A single histidine sits in a loop at the site chosen on this target, an anti-sigma factor antagonist from the bacterial candidate phyla (possibly one domain of it). The starting nanobody hydrogen-bonded to this histidine and reached the helices on either side.

Target sequence: MSTQLSIAFGESPDPAVKVVTLTGEMDEISLETLKNQMDPVLNDSAIKAVIFDLQNLSFINSKGIGYLVAVHTHLAKDHRKLLLARAQEAVMDVISLVGLTSIIPHFESPEKAFQGAL

Starting nanobody: QVQLQESGGGLVQAGGSLRLSCTASGRTYIIQSMGWFRQAPGKDREFVAAIIWSSGSTDNAGSVKGRFTISRDNAKNTVYLQMNSLKPEDTAVYYCAATNYNDIRDESSARYWGQGTQVTVSS

Folding the sequences together gives this model.
Amino acid sequence: MSTQLSIAFGESPDPAVKVVTLTGEMDEISLETLKNQMDPVLNDSAIKAVIFDLQNLSFINSKGIGYLVAVHTHLAKDHRKLLLARAQEAVMDVISLVGLTSIIPHFESPEKAFQGAL
Amino acid sequence: QVQLQESGGGLVQAGGSLRLSCTASGRTYIIQSMGWFRQAPGKDREFVAAIIWSSGSTDNAGSVKGRFTISRDNAKNTVYLQMNSLKPEDTAVYYCAATNYNDIRDESSARYWGQGTQVTVSS
């Protein structure tokens, strides 16, 4: 197990909008930790939007992308939103190439993503 | 790399109409939104209109609301700016812009720029 992913919850002007900072690499090995920490957030009906701040995410593969789609799909059932912010160029290229940004919007900053969540 | 090419500028009388086009080429899959900015002589470049690629949602600057309409043709990777009821104060170089963000209202958020096309509205 060499892949690492750290998850930190950031400040948000609205408690119904959760900002989650992802640091490291997102693949099948690291996703277990992310899923376990995110499950309570995703199942909390008071949370209307989740922002993944990708500033420190250096890598994502197809399993990581699949998880983003799953989170989006889960939230969308209740008209809740998943938004992305600050992806590094390599990660942005991957998520754009596979068309992810057509269903999950990407923003320049968590602040702009928060405005998009309203 | 994304390249943007504007066309459709020119001279038009006040009250007239003009349609600008901007075609994207290259790595167009990274584009989330496109828009138009304009710069009159001696003034800062200002936002005119934007469109979100995935949703088709549009936003217009207040000064052109009701007169200008932004649209896109997905198959051609092209955005249009239909400019109606033109006024002399609409005279400017119009720039097409694109970004890999879901918001292009700030000039600093634009990542790719066209060369600009001159629009001159005579009284």
């Amino acid at each position: 197990m060499s892949t690492q992913l750290s998850i930190a919850f950031g400040e948000s002007p609205d408690p119904a909008v959760k900002v989650v900072t992802l640091t490291g690499e997102m693949d099948e090995i690291s996703l277990e930790t992310l899923k376990n920490q995110m499950d309570p957030v995703l199942n909390d009906s008071a949370i209307k939007a989740v922002i993944f701040d990708l500033q420190n995410l250096s890598f994502i593969n197809s399993k990581g992308i699949g998880y983003l789609v799953a989170v989006h799909t889960h939230l969308a059932k209740d008209h809740r939103k998943l938004l992305l912010a600050r992806a590094q160029e390599a990660v942005m290229d991957v998520i754009s190439l596979v068309g992810l940004t057509s269903i999950i919007p990407h923003f320049e900053s968590p602040e702009k993503a928060f405005q998009g969540a309203l | 790399q994304v390249q943007l090419q504007e066309s459709g500028g020119g001279l038009v009388q006040a009250g007239g109409s003009l349609r600008l086009s901007c075609t994207a080429s290259g790595r167009t899959y990274i584009i989330q939104s496109m828009g138009w900015f304009r710069q009159a002589p001696g003034k800062d470049r200002e936002f005119v209109a934007a469109i979100i690629w995935s949703s088709g949602s549009t936003d217009n600057a207040g000064s052109v609301k009701g007169r200008f309409t932004i649209s896109r043709d997905n198959a051609k990777n092209t955005v249009y700016l239909q400019m109606n009821s033109l006024k002399p104060e609409d005279t400017a170089v119009y720039y097409c812009a694109a970004t890999n963000y879901n918001d292009i209202r700030d000039e600093s958020s634009a990542r790719y720029w066209g060369q600009g096309t001159q629009v001159t509205v005579s009284s």

All structures were modelled, so every effect on binding is a prediction, not a measurement. Residues are numbered sequentially along each chain, and each round's edits were made to the working design, the best so far.

## Round 1: S54T, S108E and S109K

Binder S54 in CDR2 touched target S102. In CDR3, S108 grazed target E108, and S109 hydrogen-bonded to target E108 and K112. With all three replaced, the design ranked far worse and could not be placed reliably. Like charges near E108 and K112 may have contributed, but no edit was isolated.

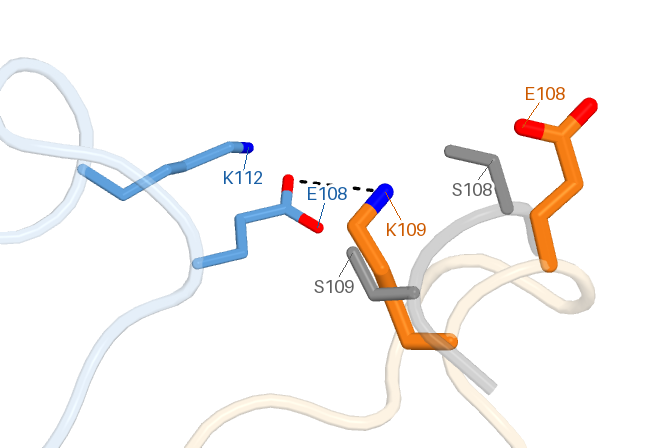
Binder edits S109K and S108E near target E108 and K112, with old side chains gray, new ones orange and target residues blue. Dashes in these pictures mark polar contacts in a single prediction; the description keeps to bonds found in a majority of the models.

## Round 2: R27Y

R27 in CDR1 formed a salt bridge with target D93. Tyrosine there was predicted to weaken binding greatly. No dependable pose emerged, plausibly because a neutral ring cannot replace the charge pair.

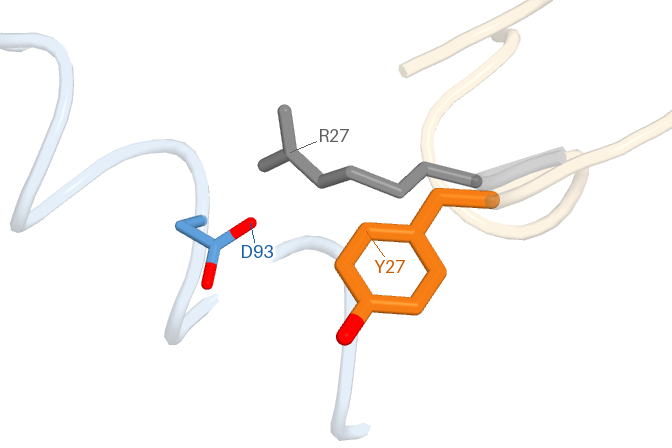
R27Y, overlaid on the earlier pose, beside target D93.

## Round 3: S109L

This edit replaced only the serine bonded to target E108 and K112. Predicted affinity decreased sharply, and the binding mode became uncertain. Leucine has no hydroxyl to offer these charged neighbours, which may be part of the reason.

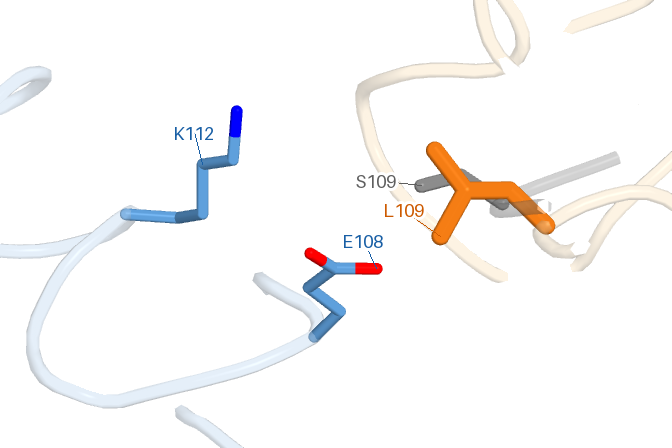
S109L with target E108 and K112.

## Round 4: N102M

N102 in CDR3 lay against target P105 and F107 and made a backbone-to-backbone hydrogen bond with target H106. The methionine variant ranked worse. It kept all these contacts, so they do not explain the decline.

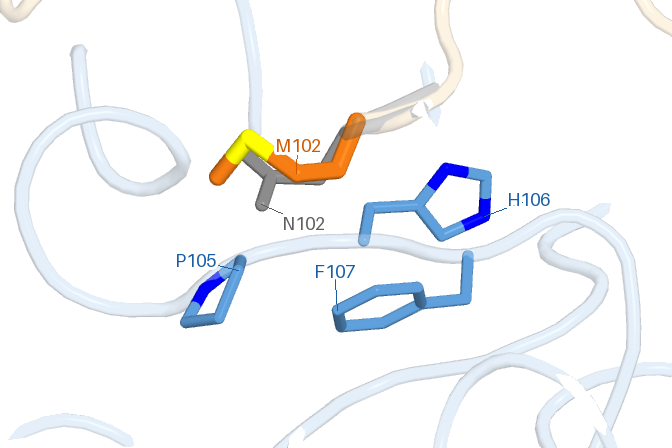
N102M with target P105, H106 and F107.

## Round 5: D103Q

D103 in CDR3 only brushed target K112. With glutamine, the nanobody was predicted to bind more weakly. The contact stayed marginal, though removing a negative charge near the lysine may have cost some attraction.

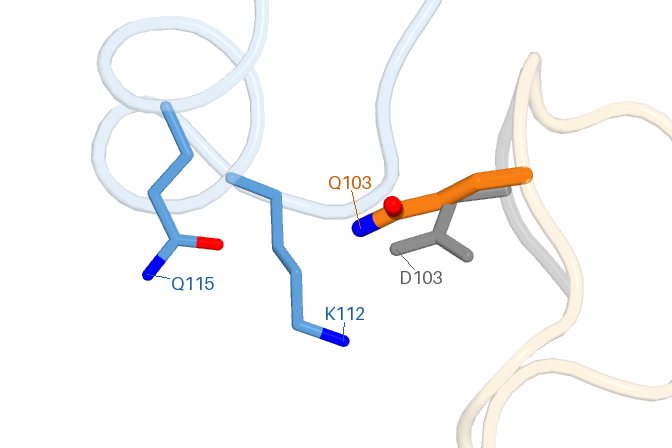
D103Q near target K112 and Q115.

## Round 6: D106Y

Binder D106, also in CDR3, formed a salt bridge with target K112. Predicted binding was greatly reduced by the edit. Tyrosine hardly reached the lysine, suggesting that the charge pair mattered in this design.

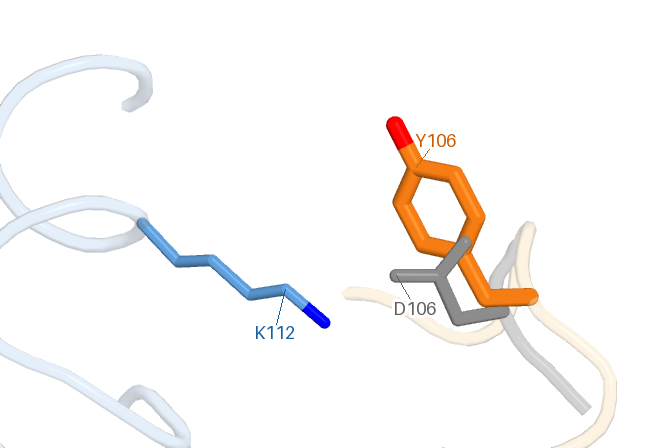
D106Y beside target K112.

## Round 7: R27V, Y29N and I30T

These CDR1 residues faced one target helix: R27 paired with D93, Y29 hydrogen-bonded to D93 and lay against it, S96 and L97, and I30 touched S96. The variant ranked far worse and had no trustworthy pose. Losing a charge and much nonpolar surface together probably loosened the loop's hold.

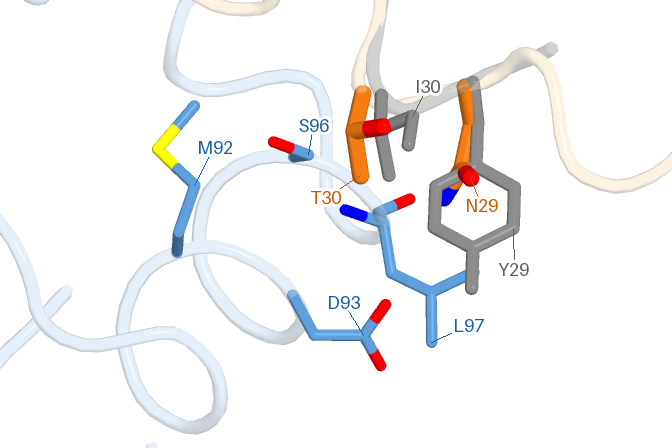
Y29N and I30T, overlaid on the earlier pose, with target M92, D93, S96 and L97.

## Round 8: N100F

N100 in CDR3 touched target M92 and made a backbone hydrogen bond to target H106. Predicted affinity increased with phenylalanine, and the edit entered the working design.

The backbone bond remained, while the ring rested against target E89, M92 and H106. Binder I30 also gained contact with M92 and D93, and binder Y112 hydrogen-bonded to E89. An aromatic ring probably covered the methionine and histidine better than a small amide could.

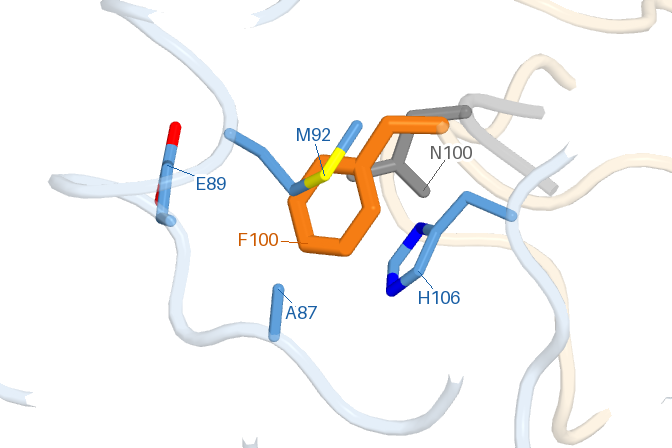
N100F among target A87, E89, M92 and H106.

## Round 9: M34W, W53R and S54I

Neither M34 in CDR1 nor W53 in CDR2 touched the target consistently, while S54 contacted target S102. Together the edits were predicted to strengthen binding, and all three were carried forward.

W34 and R53 still lacked steady contacts, I54 met S102, and binder R27 added packing against target D93. Isoleucine's larger nonpolar surface may have helped, but the gain cannot be assigned to one edit.

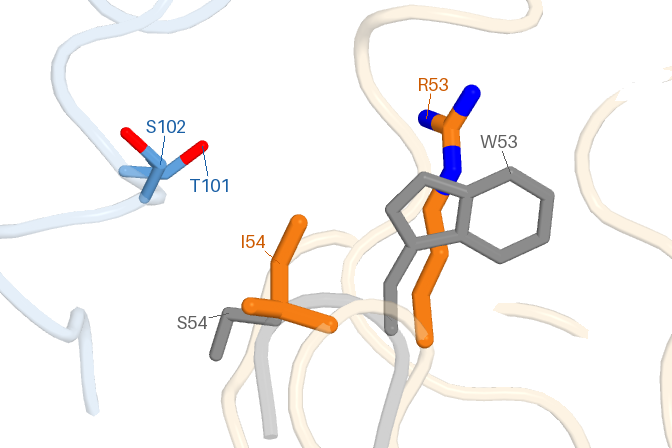
S54I and W53R near target T101 and S102.

## Round 10: S109N

Binder S109 now hydrogen-bonded only to target E108. The asparagine variant was predicted to bind much more weakly.

Asparagine kept the bond and pressed against E108, but binder N102 lost target P105, binder D106 lost its salt bridge to K112, and binder D103 came near the like-charged E108. The edit seems to have disturbed CDR3, so hydrogen bonding alone was not enough.

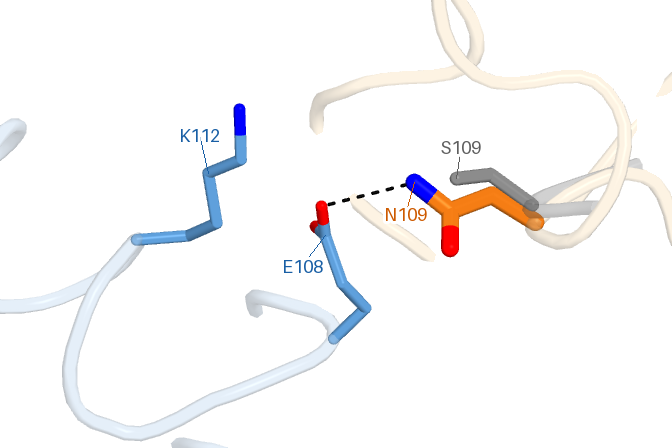
S109N with target E108 and K112.

## Round 11: R111G

R111 in CDR3, initially paired with target E108, by now formed a salt bridge with target E89. Glycine caused a large decrease in predicted affinity and left the pose unresolved. Either the missing charge or added loop flexibility could have been responsible.

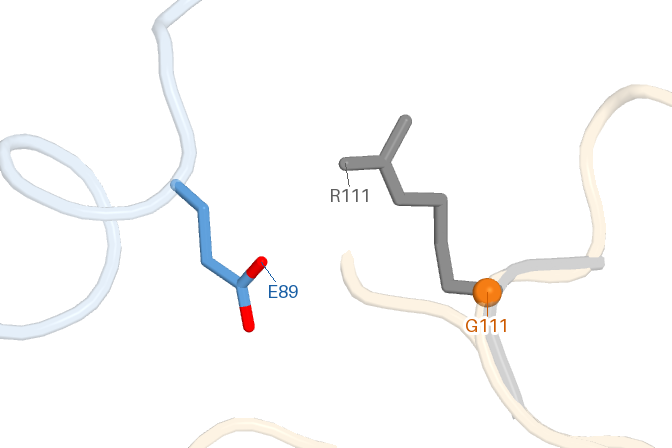
R111G, overlaid on the earlier pose, near target E89.

## Round 12: I30N, Q32T and F100T

Binder I30 lay against target M92, D93 and S96, and Q32 against target T101. F100 contacted target E89, M92 and H106. This combination ranked far worse, with no convincing placement. Both hydrophobic partners of M92 had become polar, a plausible cause, although the three effects could not be separated.

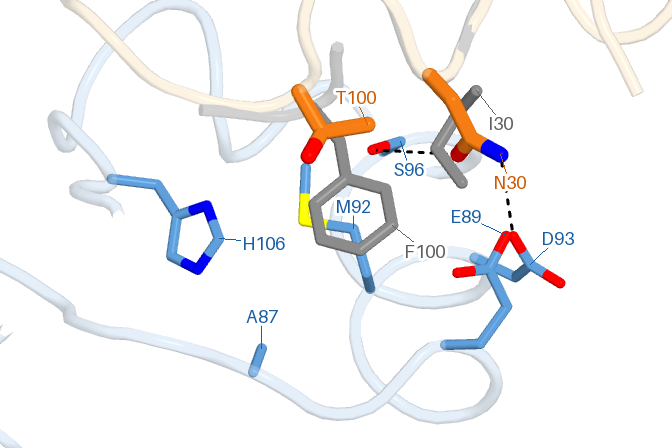
I30N and F100T near target E89, M92, D93, S96 and H106.

## Round 13: R111L

Leucine replaced the arginine paired with target E89. Predicted binding was heavily reduced, and no reliable pose was found. Since leucine fared like glycine without adding its flexibility, the lost salt bridge was the likelier explanation for both.

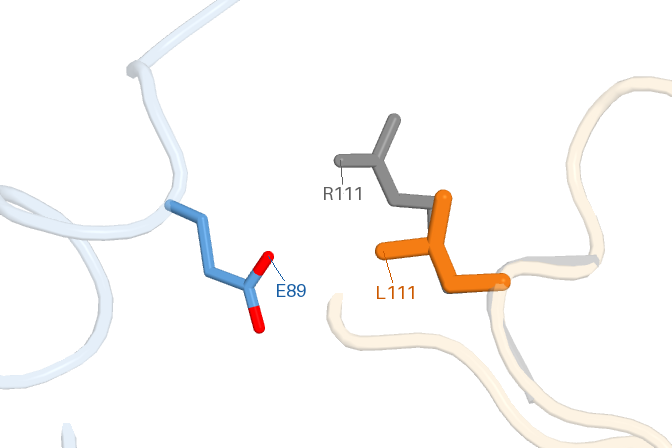
R111L, overlaid on the earlier pose, near target E89.

## Round 14: Y101R

Y101 in CDR3 lay along target H106, F107 and E108. Arginine was predicted to weaken binding severely, and the complex could not be modelled with confidence. The ring's flat surface apparently mattered more than a possible charge pair with E108.

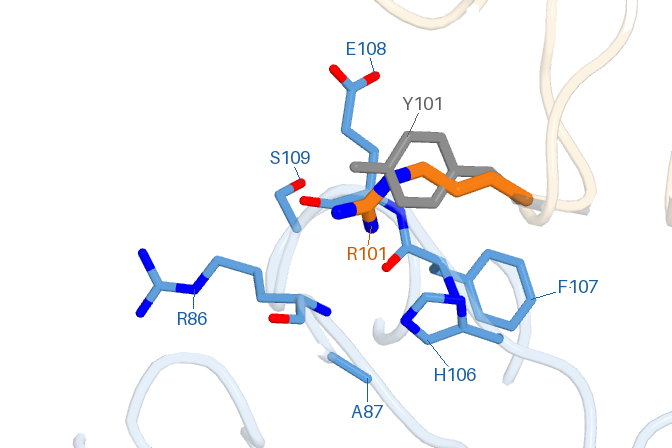
Y101R, overlaid on the earlier pose, near target H106, F107 and E108.

## Round 15: Y29M

Y29 in CDR1 hydrogen-bonded to target D93 and rested against D93, S96 and L97. With methionine, the nanobody was predicted to bind much more tightly, and this became the working design.

M29 gave up those contacts and made a backbone hydrogen bond to target T101. Binder Q32 gained bonds to the backbone of target T101 and I104 and contact with P105, while a salt bridge that binder D103 had by then made with K112 disappeared. Replacing the rigid ring probably let CDR1 settle against the target's backbone.

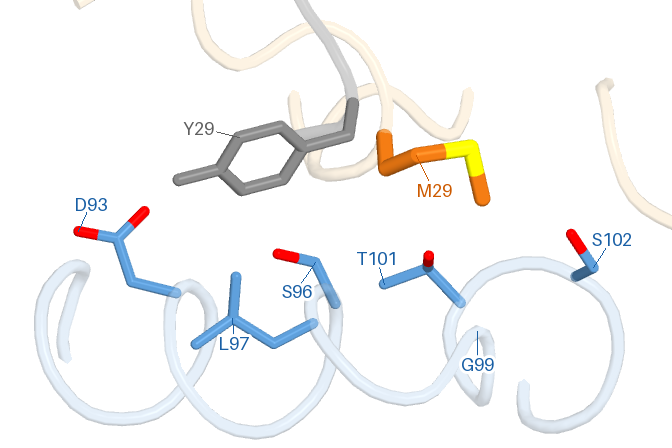
Y29M near target D93, S96, L97 and T101.

## Round 16: R27L, I54L and N102Q

Binder R27 paired with target D93, and I54 now spanned target T101 through P105. N102 met target P105, F107 and the H106 backbone. The triple variant ranked far worse and lacked a credible pose. Losing the salt bridge could have sufficed, as round 2 suggested, so the two conservative edits could not be judged.

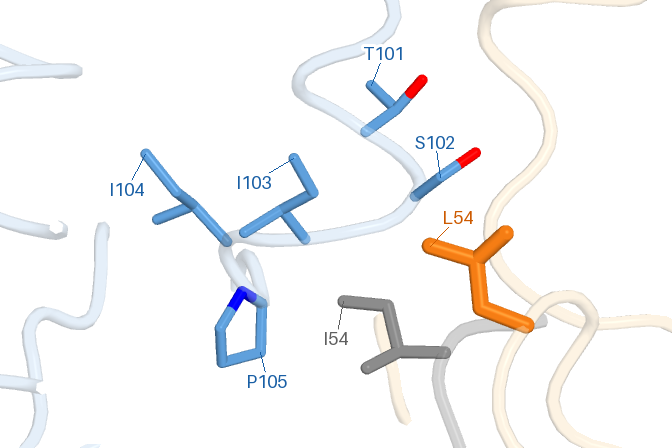
I54L, overlaid on the earlier pose, along target T101 through P105.

## Round 17: S109F

Phenylalanine replaced the binder serine bonded to target E108. Predicted affinity decreased. The ring lay against target E108 and K112 without the hydrogen bond. That contact may have partly compensated, since the smaller leucine and asparagine had cost more, though in earlier designs.

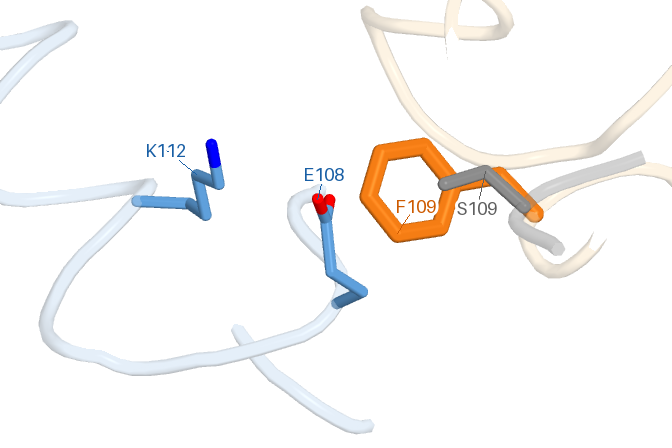
S109F with target E108 and K112.

## Round 18: I30N

This edit changed only the CDR1 isoleucine lying against target M92, D93 and S96. The design was predicted to bind far more weakly.

Asparagine hydrogen-bonded to D93 and S96 but lost M92. Binder Q32 gained contact with target H106, and binder R27 lost its packing against D93. The new polar bonds apparently could not repay the loss of hydrophobic contact.

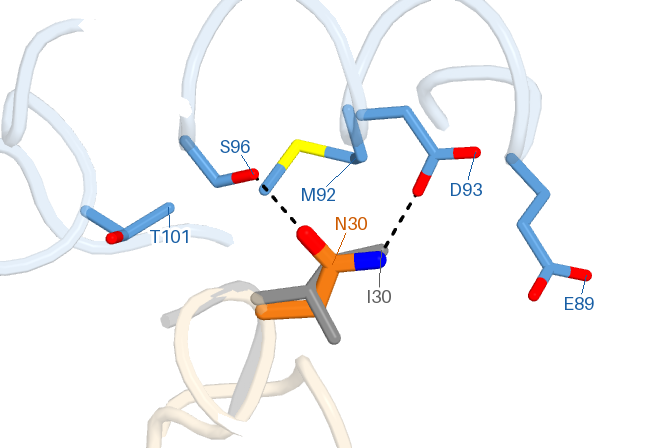
I30N near target M92, D93 and S96.

## What the target wants from a binder

The best design overall came from round 15 and carried Y29M, M34W, W53R, S54I and N100F. It ranked far better than the start, with a confidently predicted interface.

Final nanobody: QVQLQESGGGLVQAGGSLRLSCTASGRTMIIQSWGWFRQAPGKDREFVAAIIRISGSTDNAGSVKGRFTISRDNAKNTVYLQMNSLKPEDTAVYYCAATFYNDIRDESSARYWGQGTQVTVSS

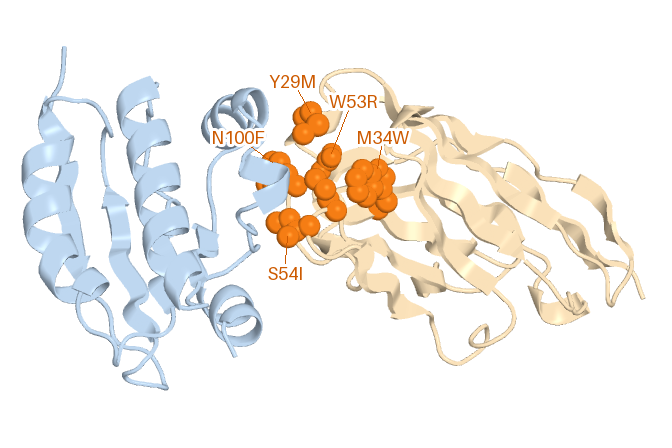
The final complex, with the target pale blue, the binder pale orange and side chains that differ from the start as orange spheres.

The predictions favor a binder that covers target M92 and H106 with hydrophobic side chains, here I30 and F100, and lays a ring such as Y101 along target H106 to E108. Hydrogen bonds complete this centre: binder F100 and N102 use their backbones to reach H106, while Q32 reaches the backbone of target T101, I104 and H106. Methionine was favored over tyrosine at binder position 29. Binder I54 and R53 finally touched the region around target S102, though neither was tested alone.

Around this centre, the predictions favor arginines at binder positions 27 and 111, facing target D93 and E89, and serine at 109, facing E108. Aspartates at binder 103 and 106 were preferred when tested, although neither held a final contact. The edits to avoid are those that remove these charges, put polar residues against M92, or replace Y101, N102 or S109, even when the substitute appears to keep or add a hydrogen bond.